Interviewer: The binder covers a patch of bacterial 7,8-dihydroneopterin aldolase made of a short helix and the loops and strands beside it.

The target is: MDIVFIKQLQVDTVIGVYDWEKSILQRLLLDLTLTTDNQRAAATDDIGLTLDYAVIAEKVTALITAQPIELIETVAERVAQMLLTDFATSKVEVTVSKPGAVAQALTVGVHIVRSANDIRPPRRSV

The starting design, a 91-residue minibinder, is: NNNSLNLDWDALAQEAIAAVKEYARQEGDKTLKQQLGTIGLVLHLLGIDGHFMDEVVKEELKEVKAAGIEELSDENIESHMKKVRAKFEAQ

Backbone model:
Amino acid sequence: MDIVFIKQLQVDTVIGVYDWEKSILQRLLLDLTLTTDNQRAAATDDIGLTLDYAVIAEKVTALITAQPIELIETVAERVAQMLLTDFATSKVEVTVSKPGAVAQALTVGVHIVRSANDIRPPRRSV
Amino acid sequence: NNNSLNLDWDALAQEAIAAVKEYARQEGDKTLKQQLGTIGLVLHLLGIDGHFMDEVVKEELKEVKAAGIEELSDENIESHMKKVRAKFEAQ
Repeated sequence: MDIVFIKQLQVDTVIGVYDWEKSILQRLLLDLTLTTDNQRAAATDDIGLTLDYAVIAEKVTALITAQPIELIETVAERVAQMLLTDFATSKVEVTVSKPGAVAQALTVGVHIVRSANDIRPPRRSV
Repeated sequence: NNNSLNLDWDALAQEAIAAVKEYARQEGDKTLKQQLGTIGLVLHLLGIDGHFMDEVVKEELKEVKAAGIEELSDENIESHMKKVRAKFEAQ
């Protein structure tokens, strides 16, 4: 199993539960890992767009900045679902970090793992 | 570091003023909500609770709007910081 990854993708967006946060931009940092199925890509010899990390970064940034979001958990979940829907990947790992959100910590964040089969029983391991 | 009891409020007021100016330079924004939110972020990054900041920002917004203020001056920010300090120390 191979991965494609983006590390420390910087996204400036409206984020947070506090009312004072809703009028300002804050920086989120994302680590993205997409499990790829090289066997299907190699068999068809096409669809380079499904794992183009420039396209991934653009779509993730657009999704996060399209409207205010309160929870970084919501950011992570929406990013994971979009990646699984829009790209040829069977499993994604998304880390969303909010640097400085806790004064004693360099950063805080959430880490999630989602697969295409999360809603129903797995079919078969690849 | 002594359980965060030694906040330098004069320095924080200057940091708040500088942060508001920097945000306006970058984003072109000068709304009261943006100015107060920027100050809230400065204080939150230094350990002041975000729910506490919701309360003080809401109160300040009401007061400055009632006074007809549309953009905070440096003096308004210093006054805000004095109010924040007073409430923080009273809790």

How do they meet?

Designer: The binder's second and third helices gather around target Trp20, while its first helix reaches target Ile24 and Leu25. Every structure and binding effect here is a computed prediction, not a measurement. Each variant is compared with the template, meaning the best design so far.

Interviewer: Binder His44 rests on target Trp20, and binder His51 on target Tyr18. Gain, loss or no change from H44W/H51Y?

Designer: A large predicted loss. The binder has no reliable placement, so new contacts can't be read. The larger rings may not fit against the target's aromatics, though either substitution could be responsible.

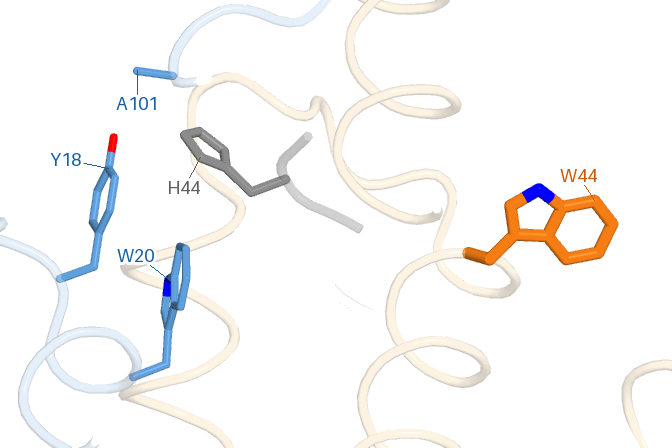
H44W, overlaid on the template's pose, with the old side chain gray, the new one orange, and target Tyr18, Trp20 and Ala101 blue. Here and below, any dashes link polar atoms that lie close in one sampled model; the discussion ignores those that don't recur across predictions.

Interviewer: Binder Gly37 grazes target Trp20 and Ile24, and His51 lies against target Tyr18. Is G37L/H51L worth it?

Designer: Probably not; binding is predicted to fall sharply, and no dependable pose emerges. Leucine may need more room than the glycine site offers, but losing His51 could also matter.

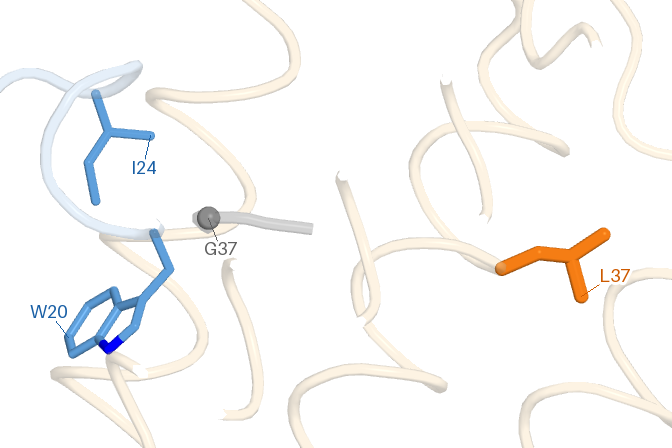
G37L, overlaid on the template's pose, with target Trp20 and Ile24.

Interviewer: Binder Lys33 brushes target Ser23, while Leu41 nestles among target Trp20, Ile24 and Gln26. Does K33Y/L41F make the binder less effective?

Designer: Yes, far less effective in the prediction, with its placement uncertain. Phenylalanine may be too bulky for leucine's niche, though its effect can't be separated from the tyrosine's.

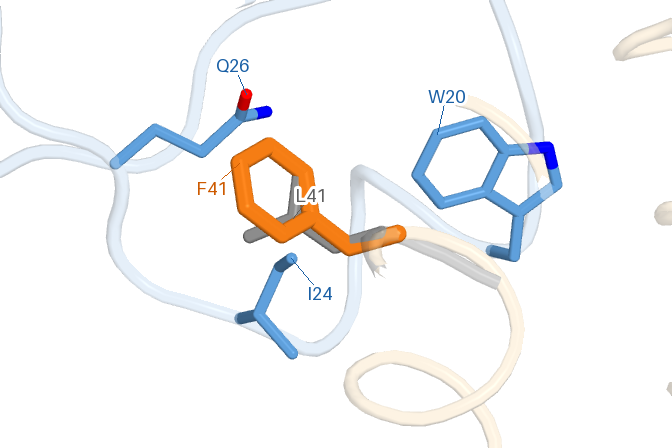
L41F with target Trp20, Ile24 and Gln26.

Interviewer: Binder Gln34 touches target Ser23. Binder Asp54 sits against target Tyr18 and Asp19 and hydrogen-bonds to the backbone of Asp19 and Trp20. Gain, loss or no change from Q34T/D54M?

Designer: A large computed loss, without a trustworthy pose. Methionine can't reproduce those hydrogen bonds, which may outweigh any relief from removing a negative charge near target Asp19.

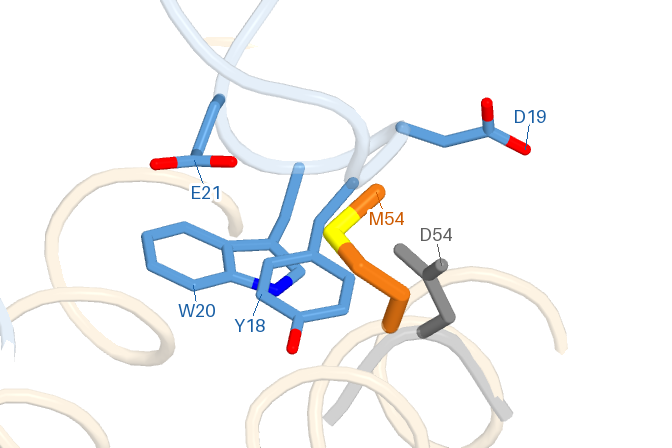
D54M, overlaid on the template's pose, with target Tyr18, Asp19, Trp20 and Glu21.

Interviewer: On the binder's first helix, Gln26 has no steady partner and Glu27 just reaches target Leu25. Is Q26K/E27Y worth making?

Designer: Probably, yes. A large gain is predicted, and this becomes the template. Lys26 forms a salt bridge with target Asp12, though it also nears the target's positive Arg27. Tyr27 hydrogen-bonds to Asp12 and lies against both it and Leu25, while binder Gln34 eases off target Ser23. The pair probably helps by extending the interface onto this strand.

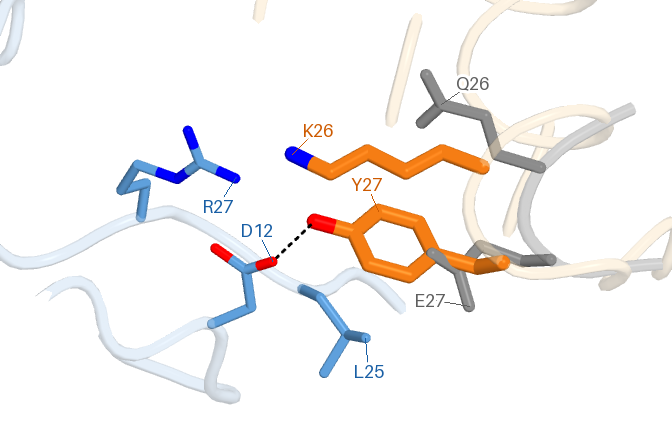
Q26K/E27Y with target Asp12, Leu25 and Arg27.

Interviewer: Binder Gly37 skims target Trp20 and Ile24, and the backbone of binder Gly50 hydrogen-bonds to Trp20. Does G37D/G50L weaken binding?

Designer: Yes, predicted binding is much weaker, and no clear pose is found. A charge beside hydrophobic residues, or added bulk near the tryptophan, could each disrupt the fit.

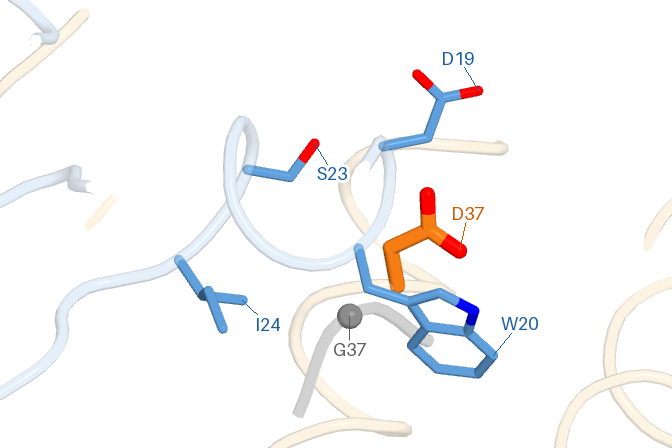
G37D with target Asp19, Trp20, Ser23 and Ile24.

Interviewer: Binder Tyr23 leans on target Ile24 and hydrogen-bonds to the Leu25 backbone, while Asp54 holds the backbone of target Asp19 and Trp20. Gain, loss or no change from Y23Q/D54S?

Designer: A predicted loss. Gln23 keeps the hydrogen bond but gives up the packing, and Ser54 only grazes target Tyr18, Asp19 and Trp20. Both smaller side chains probably leave useful contacts unmade.

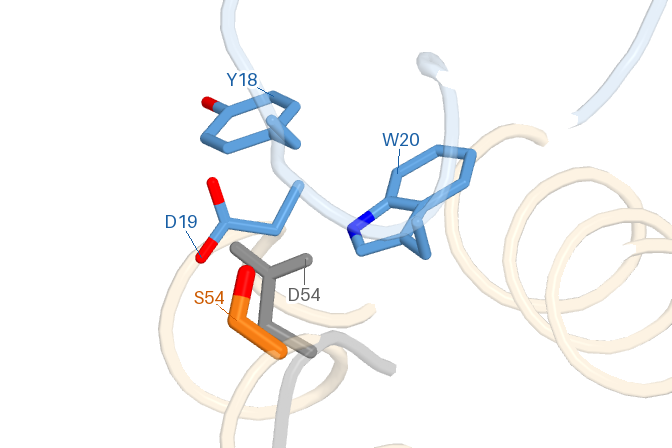
D54S with target Tyr18, Asp19 and Trp20.

Interviewer: Binder Tyr27 engages target Asp12 and Leu25, and Gly50 bonds to target Trp20. Would Y27N/G50A pay off?

Designer: Probably not; a steep fall in binding is expected. Asn27 loses Asp12 and scarcely reaches Leu25. Ala50 keeps its backbone bond and meets target Tyr18, but binder Asp54 loses its bond to Trp20. Contacts gained elsewhere apparently don't offset these losses.

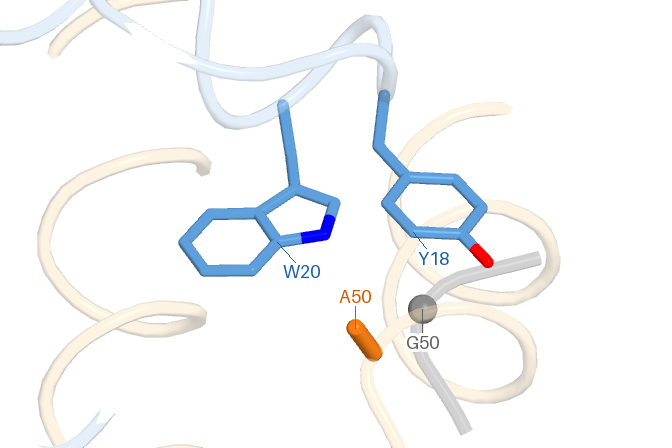
G50A with target Tyr18 and Trp20.

Interviewer: Binder Tyr23 contacts target Ile24 and Leu25, and Lys26 pairs with target Asp12. Does Y23I/K26A leave the binder less effective?

Designer: Yes, much less effective, as modelled. Neither new residue keeps a steady target contact, which probably loosens the first helix's hold.

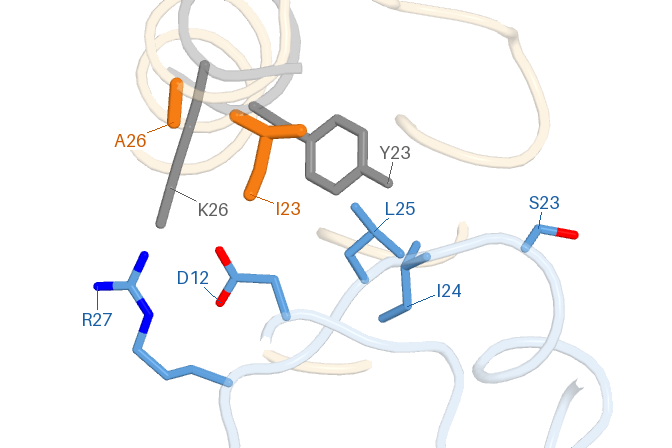
Y23I/K26A with target Asp12, Ser23, Ile24, Leu25 and Arg27.

Interviewer: Binder Gln34 now only brushes target Ser23 and Ile24, and Met53 rests on target Trp20. Gain, loss or no change from Q34A/M53I?

Designer: A predicted gain, and both substitutions enter the template. Ala34 and Ile53 touch the same residues as before, and binder Val57 loses its packing against Trp20, so contacts don't explain it. Alanine's preference for helices or isoleucine's lower flexibility might contribute.

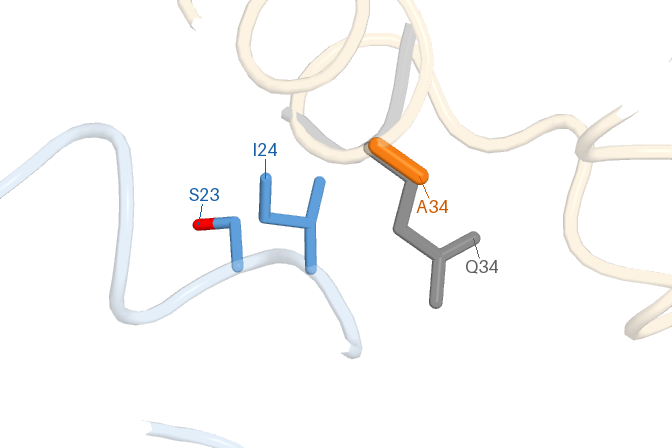
Q34A with target Ser23 and Ile24.

Interviewer: Asp29, in a binder loop, grazes target Ser23. Binder Asp54 fits against target Tyr18, Asp19 and Trp20, with its backbone partners unchanged. Is D29P/D54N worthwhile?

Designer: Probably not; binding is predicted to fall. Pro29 has no steady contact, and Asn54 retains the hydrogen bonds but loses the packing. A neutral amide may hold that backbone less well than a carboxylate, or proline may strain the loop.

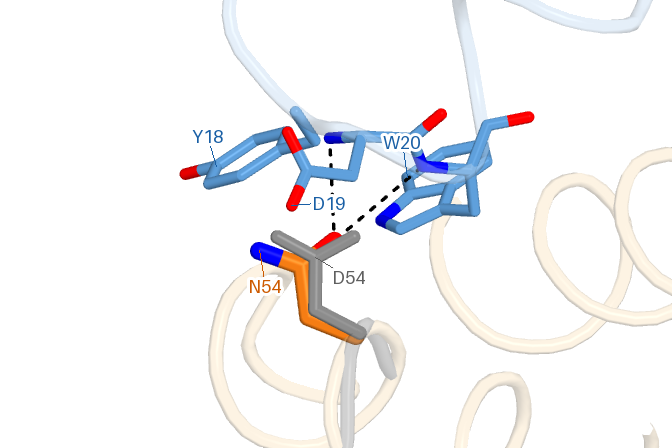
D54N with target Tyr18, Asp19 and Trp20.

Interviewer: Leu45, on the binder's second helix, lies against Gly100 in a target loop. Does L45Q make the binder less effective?

Designer: No, it is predicted to be more effective, and Gln45 joins the template. It touches target Gly100 and Ala103 only lightly, so no strong new contact accounts for the gain. A polar side chain may suit this edge of the interface better.

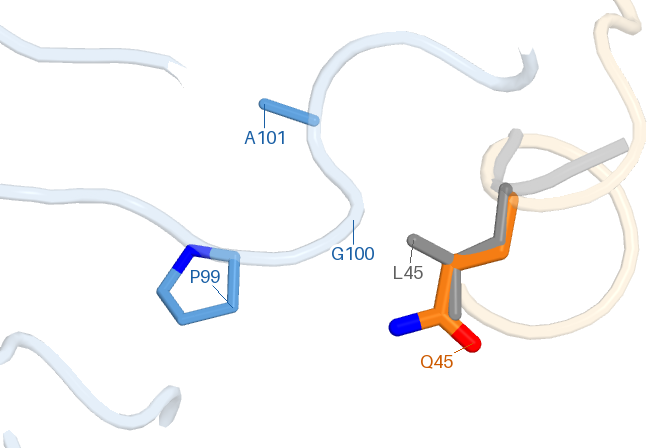
L45Q with target Pro99, Gly100 and Ala101.

Interviewer: Binder Gly40 skims target Trp20, and binder Gly50 makes its backbone bond to the same residue. Gain, loss or no change from G40Y/G50L?

Designer: A large modelled loss. Tyr40 meets Trp20, and Leu50 presses on target Tyr18 and Trp20. However, binder positions 50 and 54 both lose their hydrogen bonds to Trp20, and His51 leaves Tyr18. The added bulk seems to unseat the third helix.

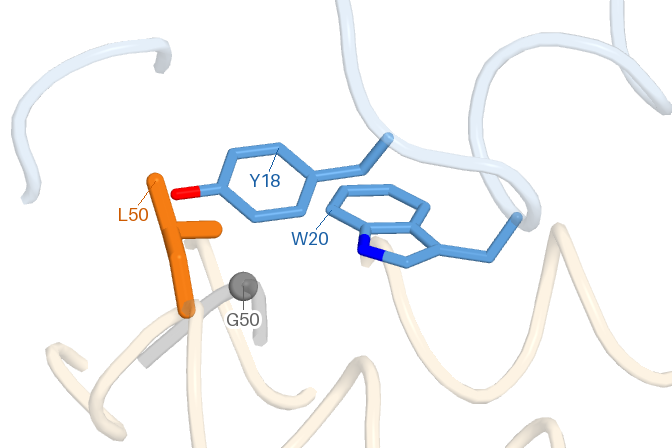
G50L with target Tyr18 and Trp20.

Interviewer: What about G50F alone, replacing that glycine bonded to target Trp20? Worth it?

Designer: Probably not; predicted binding drops heavily. Phe50 contacts target Tyr18, Trp20 and Glu21, but the same hydrogen bonds to Trp20 disappear. This isolates position 50 and suggests that close approach matters more there than extra packing.

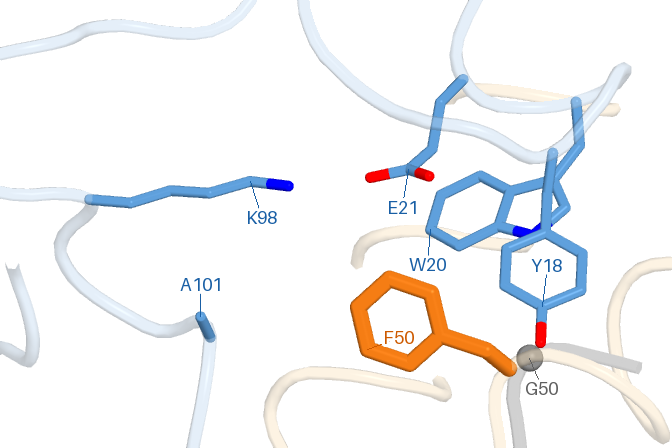
G50F with target Tyr18, Trp20, Glu21, Lys98 and Ala101.

Interviewer: Binder Asp54 bonds to the backbone of target Asp19 and Trp20, close to Asp19's like charge. Does D54I weaken binding?

Designer: Yes, greatly, according to the prediction, and no reliable pose remains. Isoleucine removes the repulsion but can't accept hydrogen bonds with its side chain, so the aspartate likely serves as an anchor.

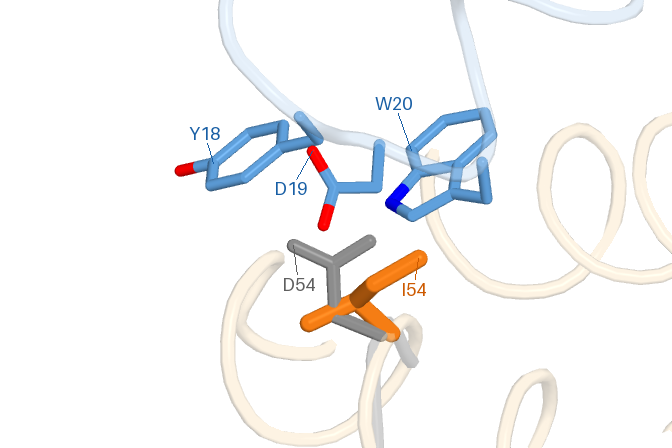
D54I, overlaid on the template's pose, with target Tyr18, Asp19 and Trp20.

Interviewer: In this template, binder Lys26 sits near target Arg27 without a steady salt bridge, and Gly50 still bonds to target Trp20. Gain, loss or no change from K26Y/G50L?

Designer: A large predicted loss. Tyr26 only brushes target Gln10, Asp12 and Arg27. Leu50 trades the backbone bond for packing against target Tyr18 and Trp20, binder His44 leaves Trp20 for target Ala101, and Asp54 loses its bond to target Asp19. Crowding at position 50 is again a plausible cause.

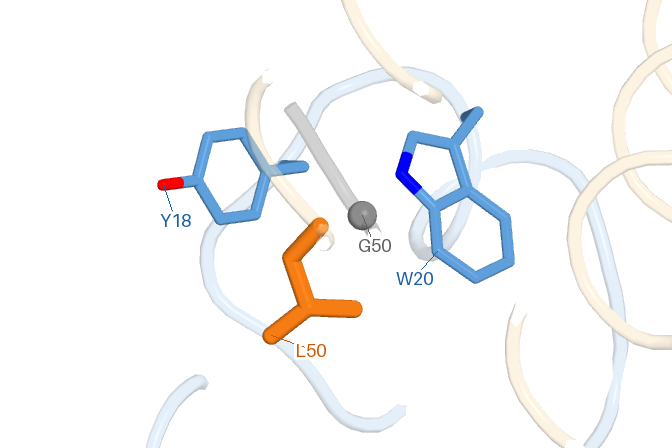
G50L with target Tyr18 and Trp20.

Interviewer: Binder Gly40 lightly touches target Trp20, and binder His44 rests against it. Is G40E/H44N worth making?

Designer: Probably not; binding is expected to fall a long way. Both new residues contact Trp20, while binder Asp54 stops packing against it. That hardly explains the size of the loss, though a carboxylate beside the indole, or the missing histidine ring, may be costly.

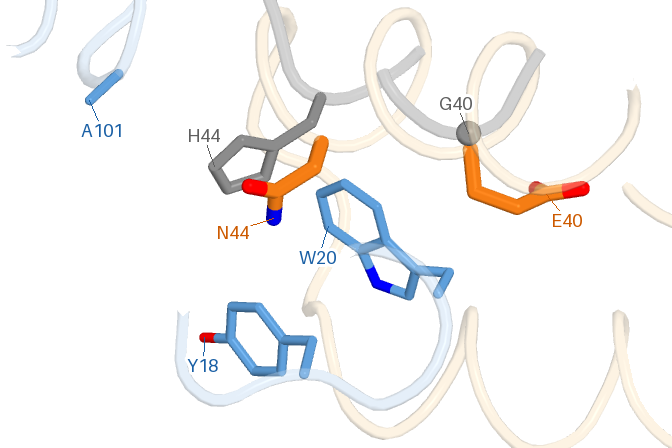
G40E/H44N with target Tyr18, Trp20 and Ala101.

Interviewer: Binder Asp29 now has no steady partner, while Asp54 holds target Tyr18, Asp19 and Trp20. Does D29Y/D54Y render the binder less effective?

Designer: Yes, far less effective in the prediction, and the binder shifts. Tyr29 bonds to the backbone of target Asp12 and touches Leu25. Tyr54 lies against target Asp19, Trp20 and Ser23 without the hydrogen bonds, and binder Tyr23 loses its hold on target Ile24 and Leu25. The new contacts seem a poor exchange for those anchors.

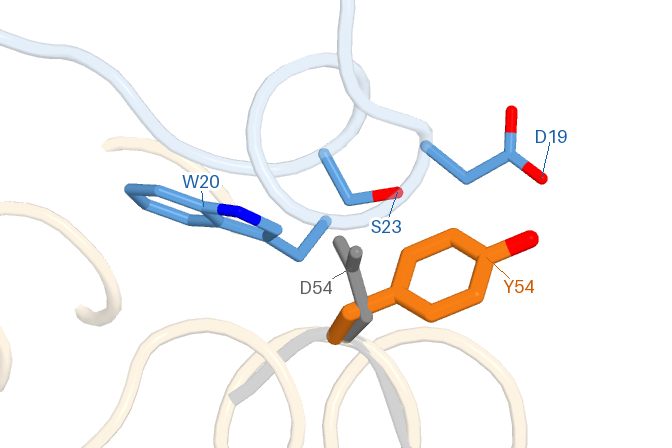
D54Y, with the old binder overlaid on the new pose, beside target Asp19, Trp20 and Ser23.

Interviewer: Which design ranks best overall?

Designer: The one carrying Q26K/E27Y/Q34A/L45Q/M53I. It is predicted to bind far better than the start, with a confidently modelled interface.

Its sequence is: NNNSLNLDWDALAQEAIAAVKEYARKYGDKTLKAQLGTIGLVLHQLGIDGHFIDEVVKEELKEVKAAGIEELSDENIESHMKKVRAKFEAQ

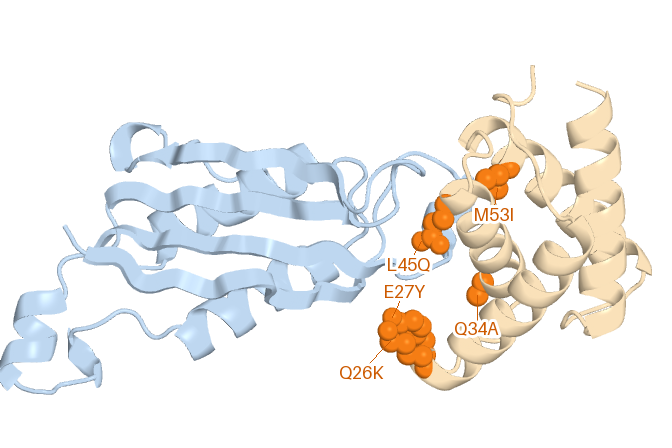
The final complex, with the target pale blue, the binder pale orange, and side chains that differ from the start as orange spheres.

Interviewer: What does this target want from a binder?

Designer: The predictions favor a close fit around target Trp20, with aliphatic side chains at binder Leu41 and Ile53, a compact ring at His44, and His51 against target Tyr18. They favor glycine at binder position 50, leaving its backbone free to reach Trp20, and aspartate at 54 to hydrogen-bond to the target's backbone despite the nearby like charge.

On the binder's first helix, they favor tyrosines at 23 and 27, which combine packing with hydrogen bonds across target Ile24, Leu25 and Asp12. Polar Gln45 is preferred to leucine at the edge. The gains with Lys26 and Tyr27, and with Ala34 and Ile53, come in pairs, so the credit stays shared.

The clearest things to avoid are bulk at binder position 50 and a hydrophobic residue at 54. Paired substitutions also caution against replacing Gly37 or Gly40, or enlarging Leu41 or His44. On this surface, the predictions disfavor extra packing that costs the existing hydrogen bonds.